The target is a TlpA family protein disulfide reductase from Parabacteroides.

Target sequence: MKKIIPLLLCSYLISTNIQAQETNTSTSPNLGPPIVVIGEYMPDTLLQDTLKQFHTISEYLGKYLLINFWAGDCGPCVRSIPELKETYENNSDKFTIVSINLDTYRYSFRKGTEVKKFTWPSLWDGGEGFDSGKRFQGFAKRYNVTGIPAYVWISPEGIVLKQWSGYGKGSLERELGQLLKNIDIKK

Starting minibinder sequence: MTLKEFKDRMDEILEEASEKGIKNKKEFSELVESKYPGILNTKEYKKREKDIKKIRKKFGIMLN

The two are predicted to dock like this:
């Protein structure tokens, strides 16, 4: 009841609630904001994997997180994958990748993911991103994606830190190299 | 037919054709008509026919 006792109990309850909320939200989607804002919590949703199981992006928090928006008919997307793999393999203790495929058909997502042999989670937006001349709808639109490949750098707690798009040879090593140096700023 | 229903049906066709190793136009047409009669005559298909052909070609469901 006094500040001493309530403060200690409040600190314990706050810490417990944070941990319990994170555990509880692992089974319930937290959709986040409707639109991305740098410096704020990320947009999130349920996305399908190649086995038709659903995941949120928040399941992959805990390290720095790179979201990669791509599609199978995107030449620069496909050309970027070997460089992304190499950079990730050299730094996989420091960050996680989640690729979000925007192909219209689940078949294209599944086969494209299979052929590229991602060593990280590969998810599908349900075909909302592309259809019949419409581009970057649905979840991709919540990240203001207007071109692919697109990348979103996210803190371990889910805060959007940086976004960029496009690929040229060496660009991923440069971009991620800078971001990885900043990881020493943990708090 | 909703757009989601069309996409789901096309996905089923593509998956089954791939699993069966169908590489012949006749066999593909027979599969399609057996699963979803008339789907190739819909507005949804005609609008997306070129894209679906590219997908089949890319992943080995090729027609002669």
């Amino acid at each position: 009841m006094k500040k001493i006792i309530p403060l200690l109990l409040c600190s314990y309850l706050i810490s417990t609630n944070i941990q319990a909320q994170e555990t509880n939200t692992s089974t319930s989607p937290n959709l986040g904001p409707p639109i991305v804002v740098i410096g704020e919590y990320m947009p999130d949703t349920l996305l399908q994997d190649t086995l038709k199981q659903f995941h949120t992006i928040s399941e992959y928090l805990g390290k720095y997180l790179l979201i990669n928006f791509w599609a199978g008919d995107c030449g620069p997307c496909v050309r970027s994958i070997p460089e992304l793999k190499e950079t990730y393999e050299n730094n996989s203790d420091k960050f996680t990748i989640v690729s979000i495929n925007l192909d219209t058909y689940r078949y294209s997502f599944r086969k494209g993911t299979e052929v590229k042999k991602f060593t990280w989670p590969s998810l599908w937006d349900g075909g909302e991103g592309f259809d019949s001349g419409k581009r970057f709808q649905g979840f991709a639109k919540r990240y203001n994606v207007t071109g692919i490949p697109a990348y979103v750098w996210i803190s371990p707690e889910g805060i959007v830190l940086k976004q960029w798009s496009g690929y040229g040879k060496g660009s991923l090593e440069r971009e991620l190299g800078q971001l990885l140096k900043n990881i020493d700023i943990k708090k | 037919m909703t757009l989601k229903e069309f996409k789901d049906r096309m996905d089923e066709i593509l998956e089954e054709a791939s699993e069966k190793g169908i590489k012949n136009k006749k066999e593909f047409s027979e599969l399609v008509e057996s699963k979803y009669p008339g789907i190739l005559n819909t507005k949804e298909y005609k609008k997306r026919e070129k894209d679906i052909k590219k997908i089949r070609k890319k992943f080995g469901i090729m027609l002669n």

All structures and binding effects here are computed predictions, not measurements.

The first candidate carries I55T and I61V in the binder's third helix, where I55 rests against target Y105 and Y107, and I61 against Y107. By the model's reckoning, this variant is a far weaker binder than the starting design, which remains the baseline. No reliable bound structure emerges. Both mutations shrink a nonpolar side chain, and threonine adds a hydroxyl, so together they may cover the tyrosine rings poorly.

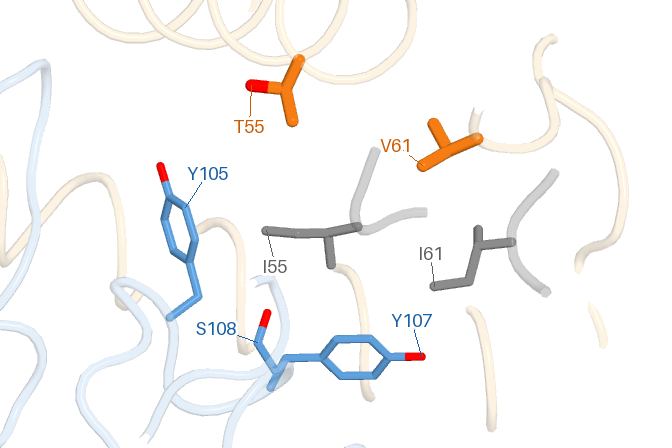
I55T and I61V, overlaid on the earlier pose near target Y105, Y107 and S108, with old side chains gray, new ones orange and target residues blue. In every panel, a dashed line is a polar contact in that particular model; the text follows the consensus of the predictions, so the two can differ.

The next candidate combines L14E, E15D and R48E. In helix 1, L14 and E15 touch target Y107, and E15 forms a salt bridge with target R110; in helix 3, R48 pairs with target D131. The binder with these mutations is a far weaker predicted hit than the baseline and cannot be placed with confidence. Charge at a nonpolar contact, a shorter reach and repulsion from D131 could each contribute.

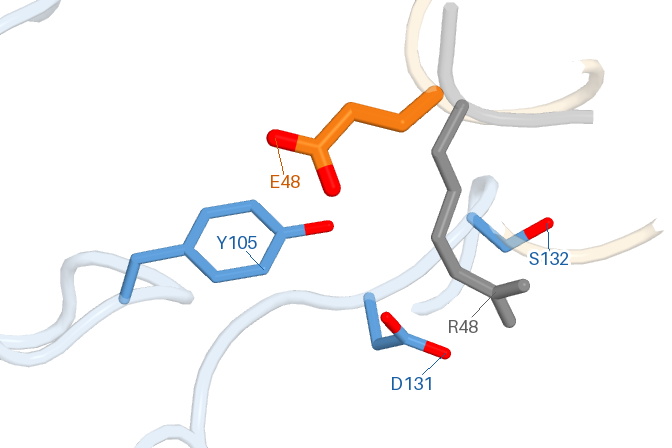
R48E, overlaid on the earlier pose beside target Y105, D131 and S132.

E15R alone reverses the charge of the binder residue that lies against target Y107 and pairs with R110. The direction of predicted binding is sharply downward, and the model finds no convincing arrangement for the complex. The likely reason is that an attraction to target R110 becomes a repulsion between arginines.

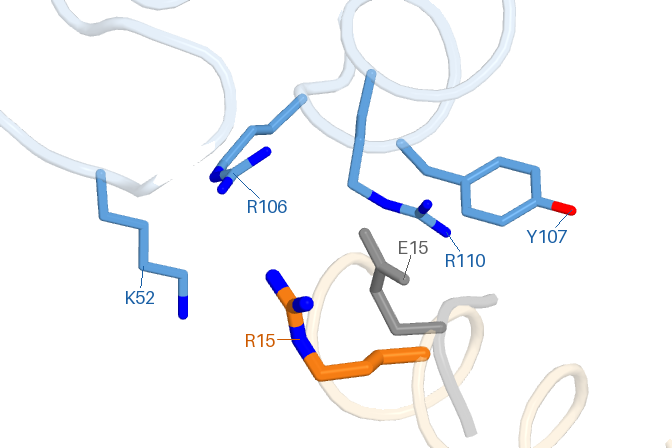
E15R, overlaid on the earlier pose near target R106, Y107 and R110.

Now consider S18D, V32I and K58Y, one in each binder helix. S18 hydrogen-bonds to target Y107, V32 has no lasting target contact, and K58 hydrogen-bonds to the backbone of target G72. If we introduce all three, we see tighter predicted binding, and this candidate becomes the baseline. D18 keeps the hydrogen bond and adds salt bridges to target R110 and K111, while Y58 leans on G72 and I32 stays off the interface. An acid beside these basic residues plausibly helps, though its share of the gain is not isolated.

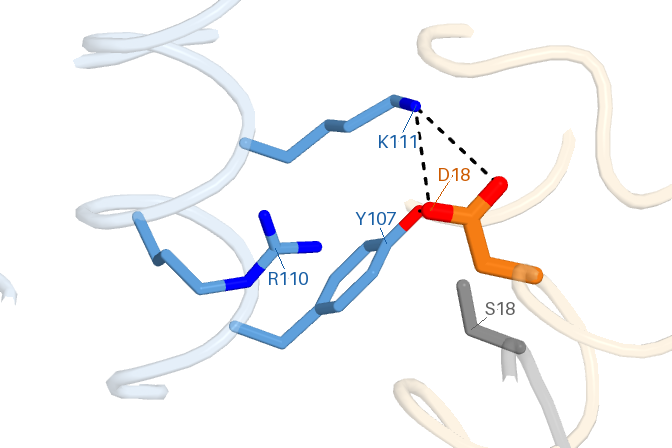
S18D with target Y107, R110 and K111.

K23F changes a binder loop and R56V changes helix 3; neither original residue is in steady contact with the target. Together, the mutations strengthen predicted binding, and both are carried forward. F23 only grazes target Y107, and V56 makes no persistent contact, so the contacts do little to explain the gain.

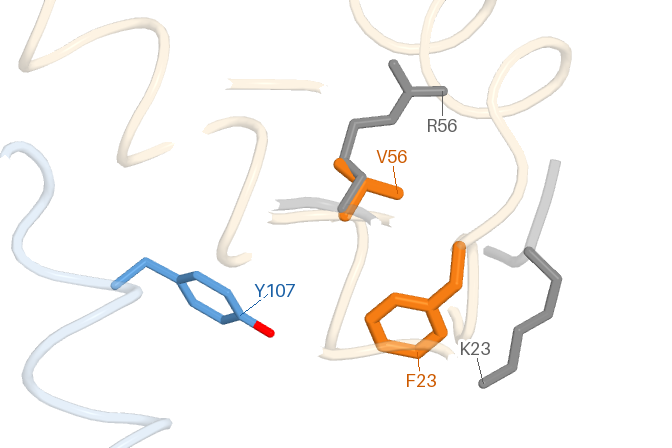
K23F and R56V, shown with target Y107.

D18V and R48H replace two charged binder residues: D18, which engages target Y107, R110 and K111, and R48, the partner of target D131. The model judges this variant a much weaker binder than the baseline and gives it no dependable pose. Valine cannot form salt bridges, and histidine is short and mostly neutral, so charge pairing probably suffers at both sites.

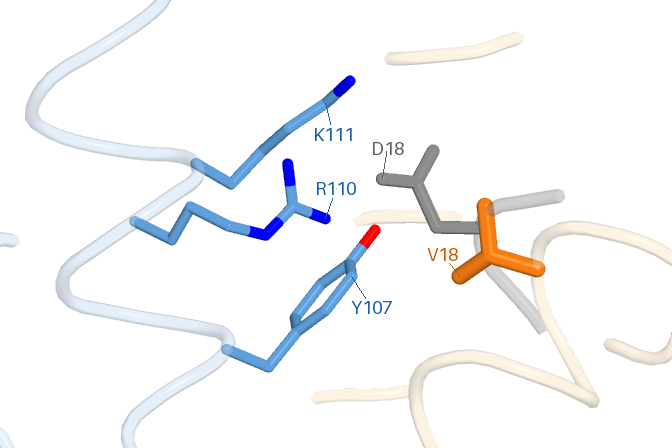
D18V with target Y107, R110 and K111.

Another candidate pairs M10I with R48L. In helix 1, M10 lies against target Y105, while binder R48 bridges to target D131. This binder is a weaker predicted hit than the baseline. I10 still meets Y105 and L48 finds target F130, but D131 loses its salt bridges to both position 48 and binder K7, and binder K47 leaves target S132. The new nonpolar contact apparently fails to make up for these changes.

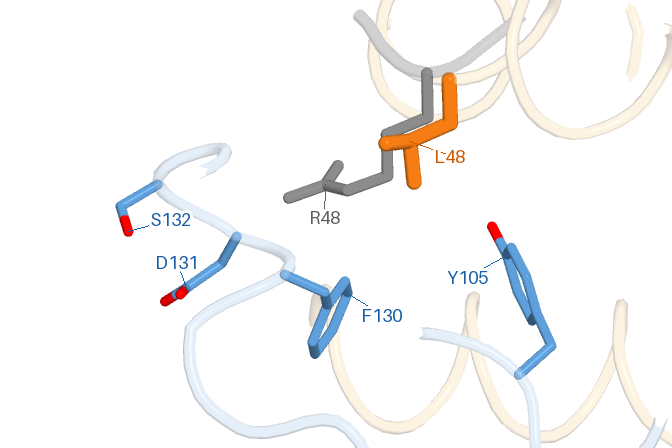
R48L among target Y105, F130, D131 and S132.

E15D shortens the binder acid that contacts target Y107 and R110, while L63F enlarges a helix 3 residue resting on target K111. For this pair, predicted binding moves downward. F63 touches target V115 as well as K111. D15 keeps the salt bridge but no longer lies against Y107, and binder D18 loses its bridge to R110. Glutamate's extra length may matter for covering the tyrosine, although L63F could also be responsible.

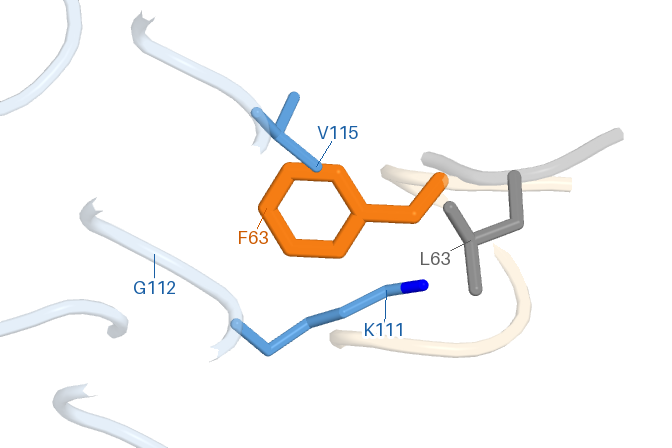
L63F beside target K111, G112 and V115.

K7E, D18A and R48A come next. In helix 1, K7 contacts target T104 and Y105 and shares target D131 with binder R48; D18 engages target Y107, R110 and K111. If we make these mutations, we can expect much looser binding. The model cannot settle on a bound position. A likely explanation is that the alanines remove salt bridges while E7 brings a like charge toward D131.

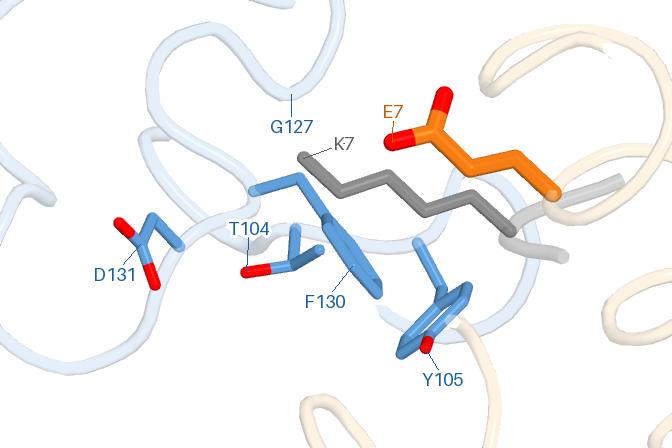
K7E near target T104, Y105 and D131.

D18A is now combined with Y45F and Y58M in helix 3. Binder D18 bonds to target Y107, R110 and K111, Y45 has no regular target contact, and Y58 only brushes target G72, V78 and K116 in this baseline. These mutations greatly weaken predicted binding. A18 still touches Y107 but has neither the hydrogen bond nor the salt bridges; F45 stays off the interface and M58 skims G72. Losing the carboxylate is the most plausible cause, since contacts at the other sites change little.

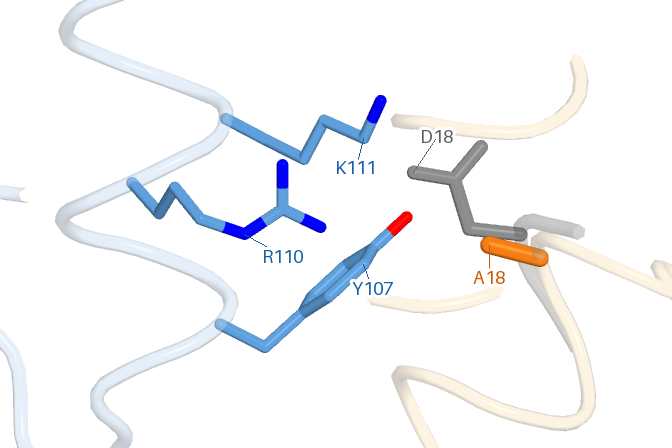
D18A with target Y107, R110 and K111.

R48M by itself puts a long, neutral side chain in place of the binder arginine that pairs with target D131. By the model's estimate, the variant is a far weaker binder than the baseline. M48 makes only glancing contact with target T104, Y105, F130 and S132. This isolated change suggests that length alone cannot substitute for arginine's charged tip.

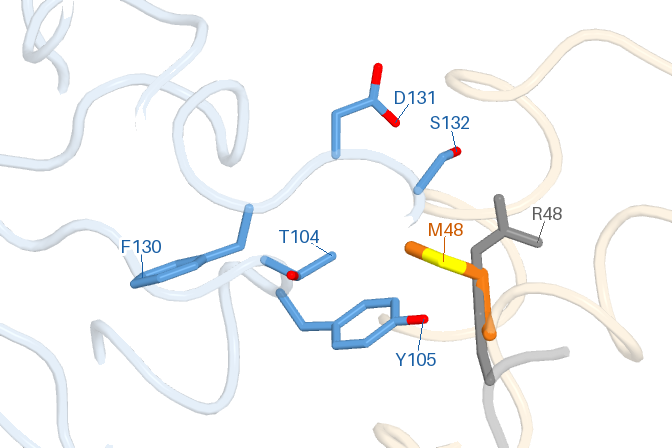
R48M among target T104, Y105, F130, D131 and S132.

The following candidate carries D11E, R48K and M62R. In helix 1, D11 hydrogen-bonds to the backbone of target R106 and Y107; in helix 3, R48 pairs with target D131 and M62 rests on target V115. The resulting binder is a weaker predicted hit than the baseline. E11 and K48 preserve those polar bonds, but R62 trades the V115 contact for a position near the positive target K116. Binder K7 and K47 also lose their packing against target T104 and S132, respectively. Repulsion at position 62 is a reasonable suspect, though the conservative mutations may carry costs too.

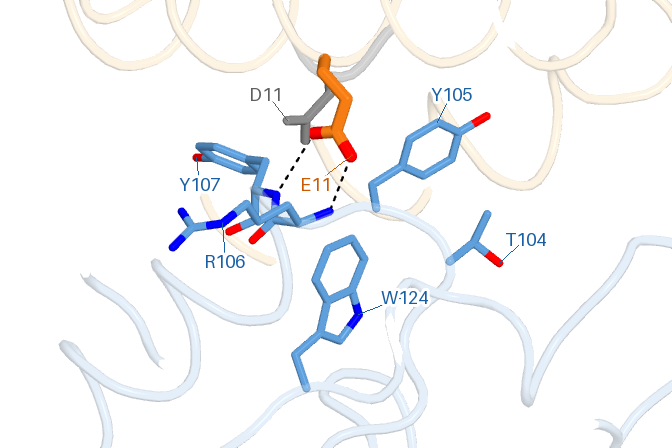
D11E near target Y105, R106 and Y107.

E15G, F59Y and L63M are tried together. Binder E15 meets target Y107 and R110; in helix 3, F59 sits against target Y107, S108, K111 and G112, and L63 against K111. Predicted binding heads steeply downward. G15 has no salt bridge and scarcely reaches Y107, Y59 loses S108, and M63 keeps K111. Binder D11 also loses its hydrogen bond to target R106, and binder D18 its bridge to R110. Glycine may loosen helix 1 besides removing contacts, and the added hydroxyl at position 59 may fit poorly.

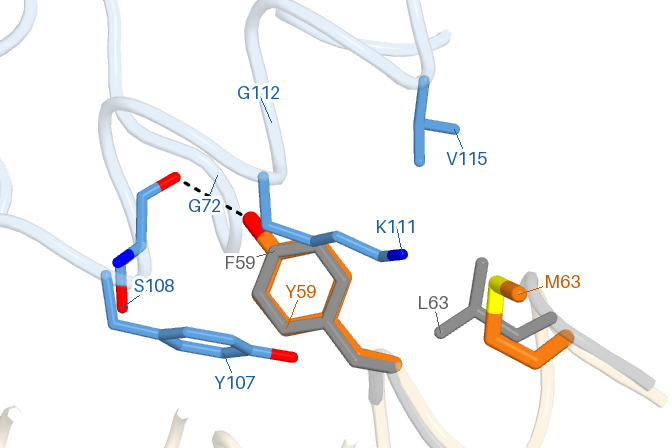
F59Y and L63M with target Y107, S108, K111 and G112.

F23W enlarges the binder loop residue that just grazes target Y107. If we introduce it, we see tighter predicted binding, and W23 joins the baseline. The tryptophan packs against Y107, probably because its larger ring spans a gap that phenylalanine leaves. The gain comes even though binder D18 loses its bridge to target R110, and binder I55 and F59 lose contact with target Y107 and G112, respectively. Those particular interactions therefore seem dispensable here.

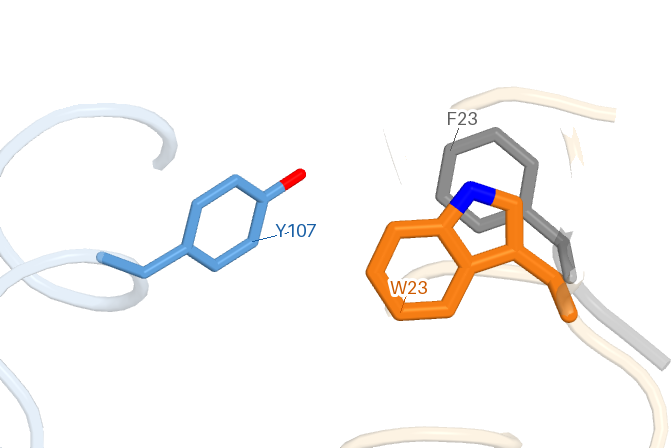
F23W beside target Y107.

R48G removes the binder side chain that now contacts target S132 as well as pairing with D131. The mutation weakens predicted binding. G48 has no stable target contact, although binder L3 gains a contact with target F130 and binder K7 a hydrogen bond to the backbone of target G126. The missing salt bridge probably explains the decline. The new contacts may be why it is milder than with R48M, but the baselines differ.

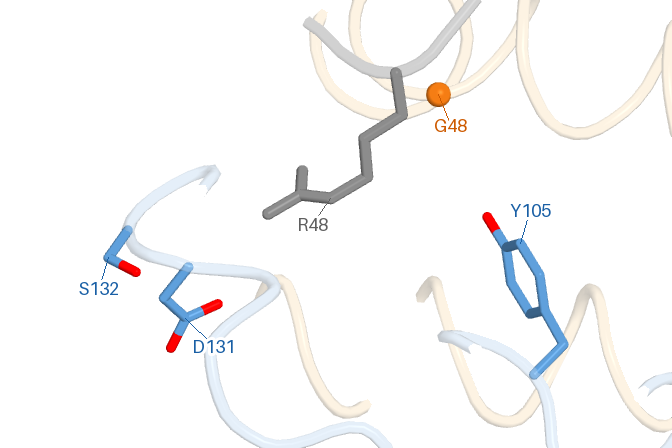
R48G near target Y105, D131 and S132.

E16K in helix 1 and K53R in helix 3 alter binder residues with no sustained target contact. By the model's reckoning, this variant is about as good a binder as the baseline, which is retained. Neither new residue engages the target, though binder R48 slips from target S132. Even a charge reversal seems tolerable here, presumably because it lies outside the interface.

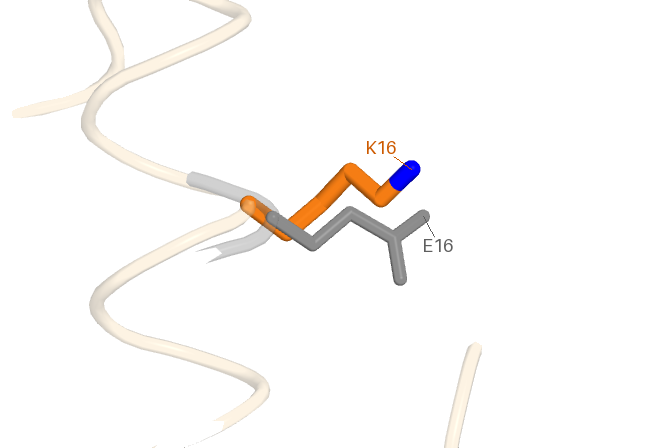
E16K, with no target residue close enough to be drawn.

W23F is combined with K46Q and M62K in helix 3. Binder W23 lies against target Y107, K46 has no steady partner on the target, and M62 touches target V115. The binder with these mutations is a weaker predicted hit than the baseline. F23 hardly reaches Y107, and neither Q46 nor K62 holds a target contact. The interactions lost with F23W return, but binder D18 loses its hydrogen bond to Y107. Reduced packing at positions 23 and 62 is the likely cost.

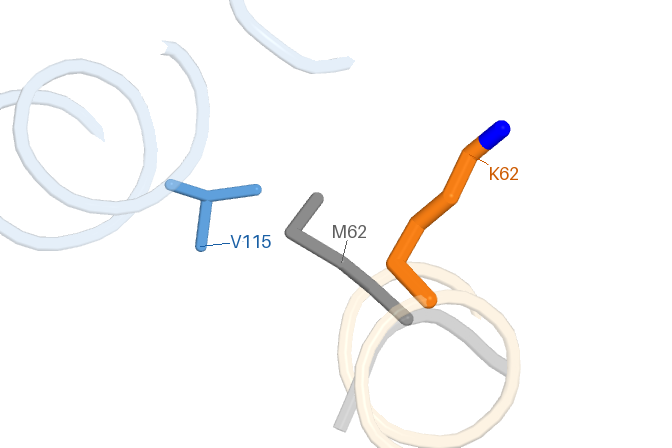
M62K beside target V115.

The best design overall carries S18D, K23W, V32I, R56V and K58Y. It is predicted to bind far better than the starting design, and its interface is modelled with confidence.

Final sequence: MTLKEFKDRMDEILEEADEKGIWNKKEFSELIESKYPGILNTKEYKKREKDIKKIVKYFGIMLN

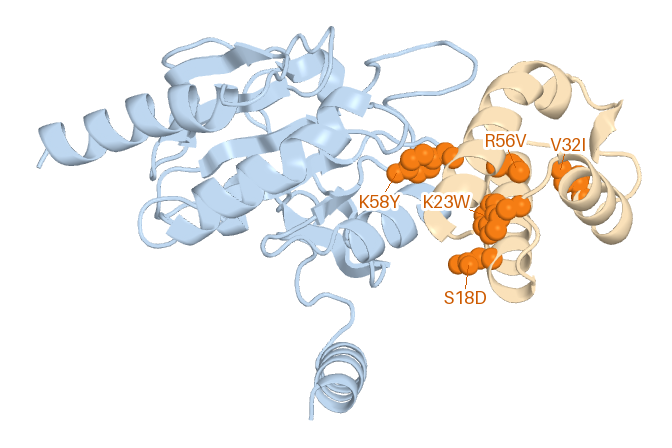
The final complex, with the target pale blue, the binder pale orange and side chains that differ from the start as orange spheres.

The predictions favor a binder that covers target Y105 and Y107 with nonpolar side chains and matches the charges on either side. Binder M10, L14, I52, I55 and F59 supply that cover, and tryptophan extends it better than phenylalanine at position 23. Binder M62 and L63 add packing against target V115 and K111, while binder D11 hydrogen-bonds to the backbone of target R106 and Y107.

Target D131 calls for positive partners, binder K7 and especially R48, while target R110 and K111 call for acids, binder E15 and D18. Single mutations support the choices at positions 15, 23 and 48; the others rest on contacts or combined changes. The predictions argue against reversing or removing these charges and, less directly, against smaller or more polar residues in the nonpolar cover, glycine at position 15, or a positive charge at position 62.